Designing a minibinder against the YtzH-like protein

Target, the YtzH-like protein from Salipaludibacillus: MSIDYHHQLELLNDILENQLDEHYGSHDEFHQLQSLIQSLTQNPDVPLELKQTLAAIEQYAYQHDQEGQHAISPSPELSQWIQAVQSTNQQLK

Starting binder: SAEEEDRQIEEFIRILEGSIGIYRRKIAALDPGSPAGRKARRNYEVRIAKAQRIAGLLKELLARRRAARQ

The two are predicted to dock like this:
């Protein structure tokens, strides 16, 4: 299995958790989220059930980046995305 | 292709190194005199160390892949 896939999910989770904790996301972080998801979406080994969650996270990152909205309000959606990514990554261990 | 896979590895290395920079800037903005600031610093330092280890593993992998194609 690719080391990049497992570790890419770990970094994705780290970024989202940090944004949730700090209520803030920088342009660089939103750009990193978009780059990570672009790579993950093109990887055929990534479970199909996760790709819908990845698309939602990409939209979130794109909108915040485009609108310059750096303040992050906690939301059930953000928490649900974090849990979905963590759950998938635990199955890959 | 092998070249495309190598480019994806290189891109992830760049993302990891970018995260290290971001975490270092976050540490620099913390209040080192508060318990919350010290806890946050330790959390960022753990993430930096993880990113450095993964980037190192990926660089070694990339070097081995390229050597195998000589």

Every structure and binding outcome described here came from computation, and none from experiment.

1. The K26R variant, with a swap in the binder's first helix, was predicted to bind about as well as the starting design. The lysine had rested against target E22 and formed salt bridges with E22 and E29. Arginine kept the E29 bridge but left E22, lying against target Y24 and hydrogen bonding to S26. The gains and losses seemed to cancel, and the starting design remained the parent, the design on which the next swap was made.

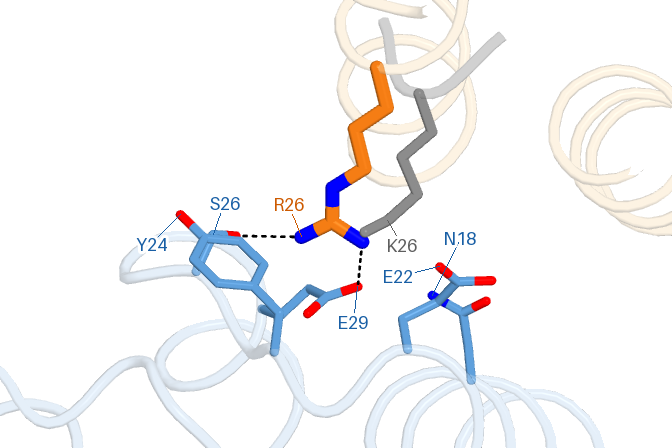
K26R is shown with the old side chain in gray, the new one in orange, and target N18, E22, Y24, S26 and E29 in blue. Here and below, any dashes link polar atoms that lie close in one sampled model; the text goes by what most predictions agree on, which may be fewer bonds.

2. For Y23W, also in the first helix, the computed verdict was improved binding. Tyrosine had only grazed target L11, D14 and I15, whereas tryptophan settled against L11 and D14. Binder R47 also gained packing against target N18. The larger indole ring probably filled space that tyrosine had left open, covering more of the nonpolar surface around L11. This variant became the parent.

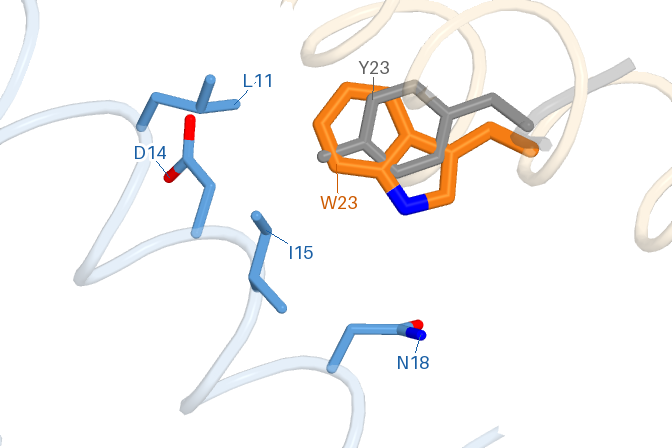
The binder's Y23W swap is shown with target L11, D14, I15 and N18.

3. The K50R variant, altered in the second helix, was expected to bind about as well as the parent. Lysine had leaned on target E10 and paired with both E10 and D14, while arginine kept only the salt bridge to D14. A positive charge that reached D14 apparently sufficed here, but the swap offered no advantage and was set aside.

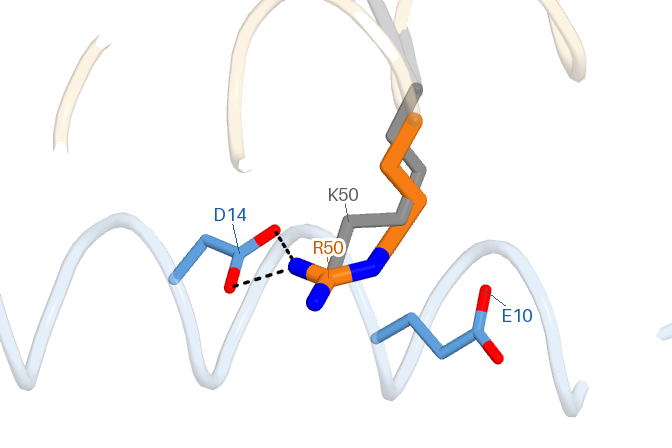
K50R appears beside target E10 and D14.

4. For K50T, the predicted outcome was a loss of affinity relative to the parent. Threonine, short and uncharged, made neither of lysine's salt bridges and scarcely reached target E10. Binder R47 also stopped packing against target N18. Leaving the target's acidic E10 and D14 without this positive partner was the likely cost, and the parent kept its lysine.

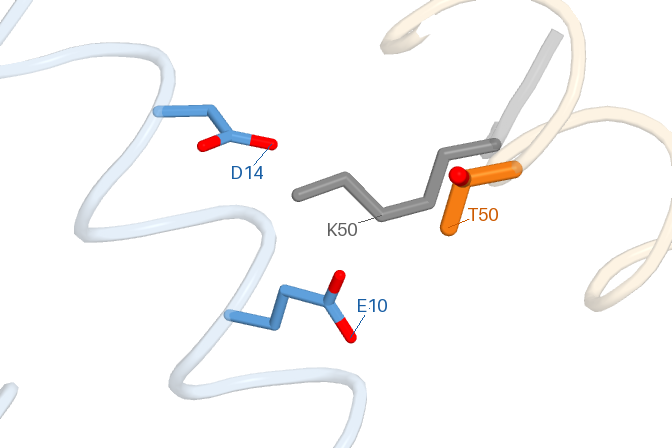
K50T is drawn with target E10 and D14.

5. With K50L installed, the design was predicted to be a far weaker binder than the parent. It could not be placed reliably on the target, so there were no new contacts to interpret. Leucine, like threonine, could not replace lysine's salt bridges to target E10 and D14, which suggested a need for charge but did not explain the larger drop. The swap was discarded.

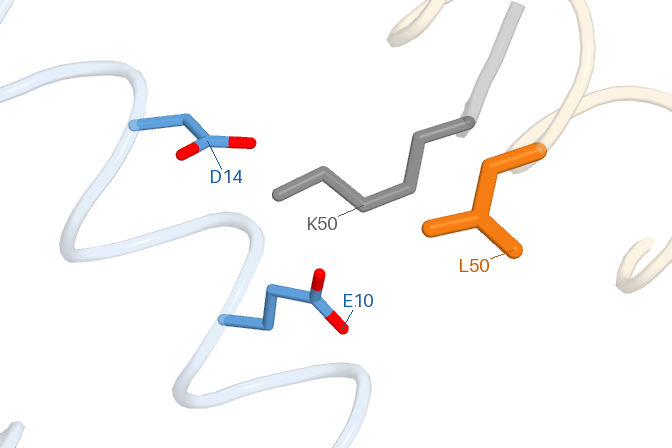
K50L is shown alongside target E10 and D14.

6. When it came to I22H, in the first helix, modelled binding became far worse than the parent's. Isoleucine had lain across target D28 and E29. Histidine touched E29 and hydrogen bonded to it, but no longer covered D28. Elsewhere, binder I15 lost its backbone hydrogen bond to target Q32, binder K26 its salt bridge to target E29, and binder Y44 its hydrogen bond to target N18. The flat, polar ring may have fitted poorly enough to unsettle the surrounding interface. I22 stayed.

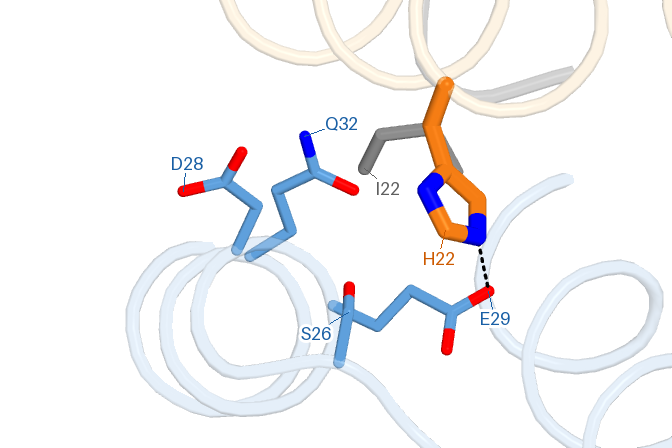
I22H appears with target S26, D28, E29 and Q32.

7. The K26R variant, this time made on the parent carrying W23, was predicted to bind the target better. Lysine's salt bridge to target E29 gave way to arginine packing against target Y24. Binder W23 exchanged its contact with target D14 for packing against target I15 and a hydrogen bond to E29, and binder Y44 gained contact with target E22. Meanwhile, binder F12 and I15 stopped packing against target I3 and Q32, respectively. The same swap had been neutral alongside Y23, so its value seemed to depend on the tryptophan, roughly one helical turn away. This variant became the parent.

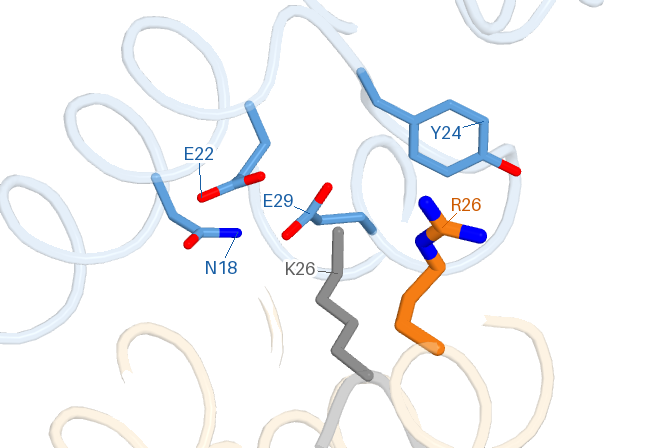
K26R is drawn among target N18, E22, Y24 and E29.

8. For K50R, now on the parent with W23 and R26, the computed verdict was improved binding. Lysine had packed against and paired with both target E10 and D14, while arginine concentrated on D14. Binder W23 regained contact with D14, and binder R26 formed hydrogen bonds to target N18 and S26, although the bonds from W23 to target E29 and from binder Y44 to N18 disappeared. Because K50R had been neutral before R26 was present, the benefit may have come from these wider adjustments. R50 was carried forward.

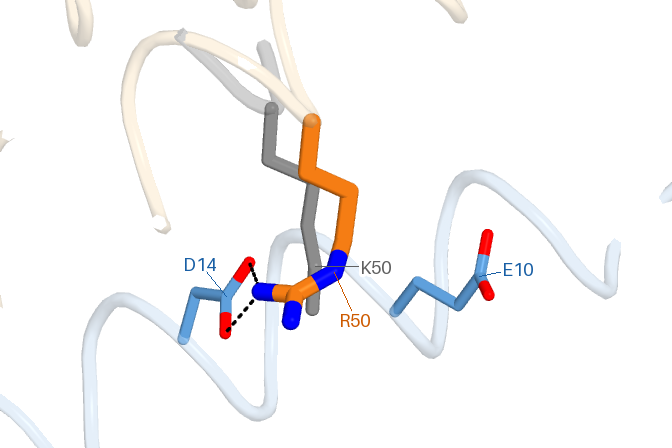
The binder's K50R swap is shown next to target E10 and D14.

9. The F12W variant, changed in the first helix, was expected to bind far less tightly than the parent. Phenylalanine had nestled among target H7, Q8, L11 and L36. Tryptophan kept Q8 but otherwise lay against target I3, D4 and Y5, with a hydrogen bond to S39. Binder W23 recovered its bond to target E29, but binder R26 lost its bond to target S26, and binder R47 its bridge to target D14. The bigger ring probably could not fit the site beside the two leucines. The parent kept F12.

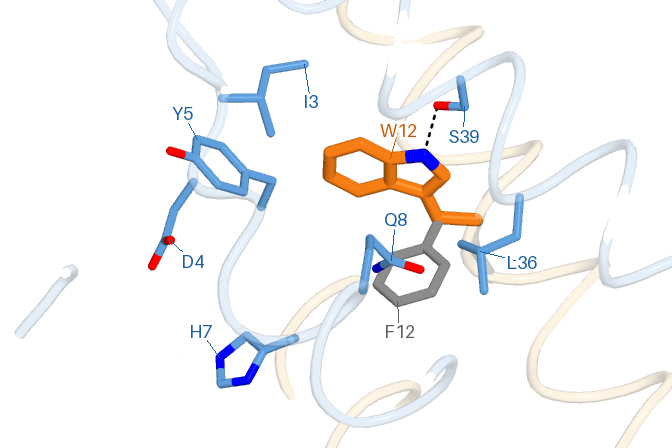
F12W appears with target I3, D4, Y5, H7, Q8, L36 and S39.

10. For Y44L, in the second helix, the predicted outcome was a gain of affinity over the parent. Both side chains rested against target N18, so the direct contact did not explain the gain. Elsewhere, binder I22 reached target Q32 and binder W23 hydrogen bonded to target E29. Binder R26 paired with target E22, giving up the links to N18, S26 and E29 that it had in the parent's model. The smaller leucine may have allowed its neighbours to settle differently. This variant became the parent.

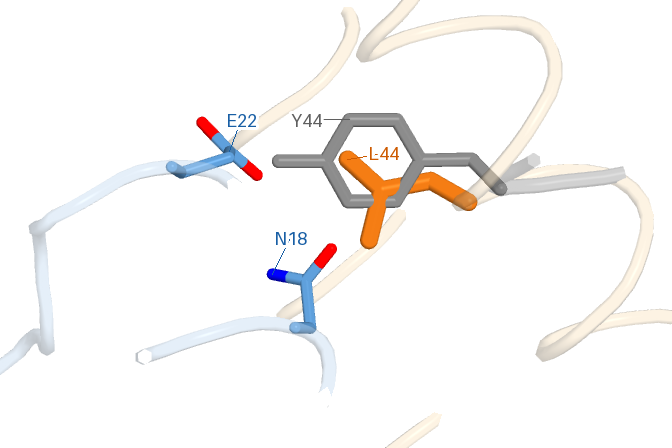
Y44L is shown beside target N18 and E22.

11. With W23Y installed, restoring the original residue, the design was predicted to be a much poorer binder than the parent. Tryptophan had covered target L11, D14 and I15 and hydrogen bonded to E29, while tyrosine only brushed target D14, I15, N18 and E29. Binder R47 gained a hydrogen bond to N18, but binder Q8, R26 and A40 lost their packing against target I3, Y24 and E22, respectively. As in variant 2, the indole's broad surface appeared important, and its ring NH may have helped too. W23 stayed.

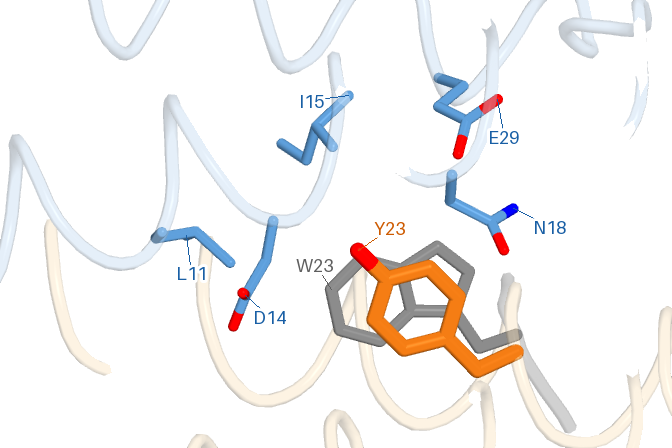
W23Y is drawn with target L11, D14, I15, N18 and E29.

12. When it came to S19L, in the first helix, modelled binding stayed about level with the parent's. Serine had made only glancing contact with target L11, I15 and Q32, and leucine packed against them all. However, binder Q8, I22 and W23 lost their packing against target I3, Q32 and D14, respectively. Filling this space seemed to cost about as much as it gained, and the swap was not kept.

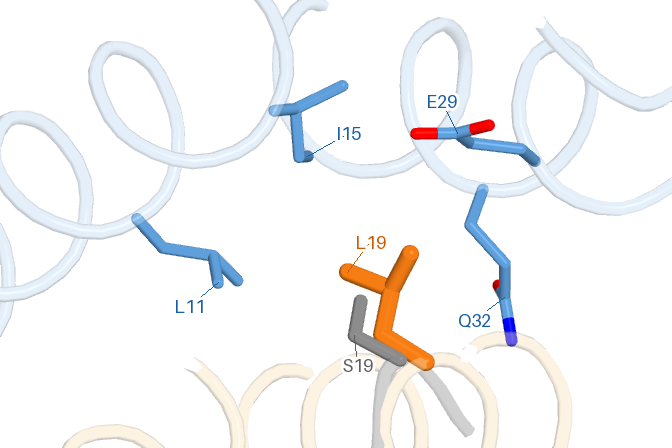
S19L appears among target L11, I15, E29 and Q32.

13. The E5N variant, altered near the start of the first helix, was predicted to bind much as the parent did. Glutamate had rested against target M1, whereas the shorter asparagine only skimmed M1 and S2. Binder Q8 also lost contact with target I3. These contacts with the target's N-terminal loop probably contributed little, and the parent was unchanged.

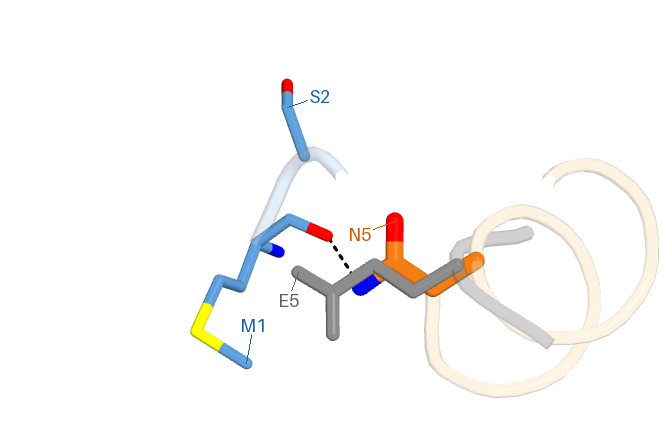
E5N is shown with target M1 and S2.

14. For I15T, in the binder's first helix, the computed verdict was steady binding. Threonine lost isoleucine's packing against target S35 and L36 but preserved the backbone hydrogen bond to target Q32. A main-chain bond can survive a change of side chain, and the lost packing was apparently dispensable. The parent kept its isoleucine.

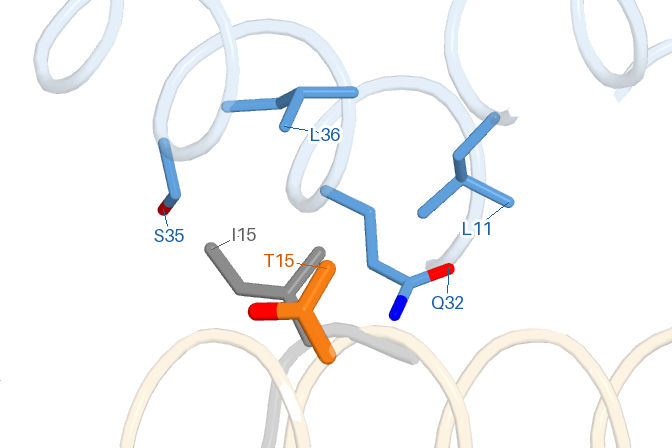
The binder's I15T swap is drawn with target L11, Q32, S35 and L36.

15. The R47N variant, changed in the second helix, was expected to bind about as well as the parent. Arginine had lain against target D14 and N18 and formed salt bridges with D14, E17 and D21. Asparagine still touched D14 and hydrogen bonded to its backbone. Salt bridges can yield little net benefit because charged groups must shed water to form them, which may explain why a neutral residue served equally well. R47 was retained.

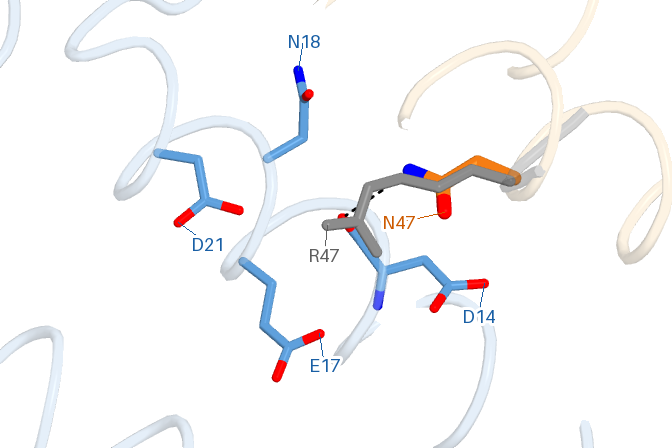
R47N appears beside target D14, E17, N18 and D21.

16. For I15Q in the binder, the predicted outcome was essentially no change in affinity. Like isoleucine, glutamine made the backbone hydrogen bond to target Q32 and touched L36. It also packed against Q32 and hydrogen bonded to target S35 and S39. Binder E11 gained a bond to S35, while binder I22 lost contact with Q32. The added hydrogen bonds may merely have replaced bonds to water, and the swap was not carried forward.

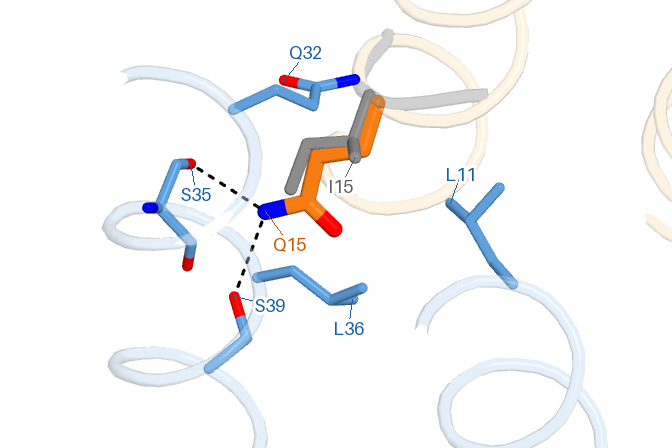
The binder's I15Q swap is shown with target L11, Q32, S35, L36 and S39.

The best design overall was variant 10, which combined Y23W, K26R, Y44L and K50R. Its interface was modelled with confidence, and it was predicted to bind far better than the starting design.

Final binder: SAEEEDRQIEEFIRILEGSIGIWRRRIAALDPGSPAGRKARRNLEVRIARAQRIAGLLKELLARRRAARQ

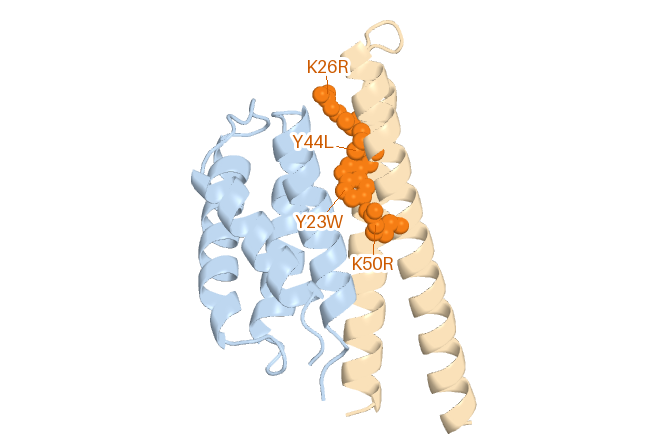
The whole final complex is shown with the target in pale blue, the binder in pale orange, and the side chains that differ from the start as orange spheres.

Against this target, the predictions favored closely fitting nonpolar side chains along the binder's first helix: phenylalanine at 12 against target H7, Q8, L11 and L36, isoleucine at 22 against target D28, E29 and Q32, and tryptophan at 23 against target L11, D14 and I15. Size and shape had to suit each site, since tryptophan at 12, histidine at 22 and a return to tyrosine at 23 each brought a large predicted loss.

Around that core, the predictions favored positive residues facing the target's acidic surface, with binder R26 near target E22 and Y24 and binder R50 paired with target D14. Both arginines outperformed lysine only after other swaps were in place, so a neutral swap could be worth revisiting on a new parent. The uncharged threonine and leucine were residues to avoid at binder position 50, whereas leucine was preferred to tyrosine at 44, beside target N18. Binder positions 5, 15, 19 and 47 tolerated the swaps tried, and extra packing or hydrogen bonds there did not raise predicted affinity.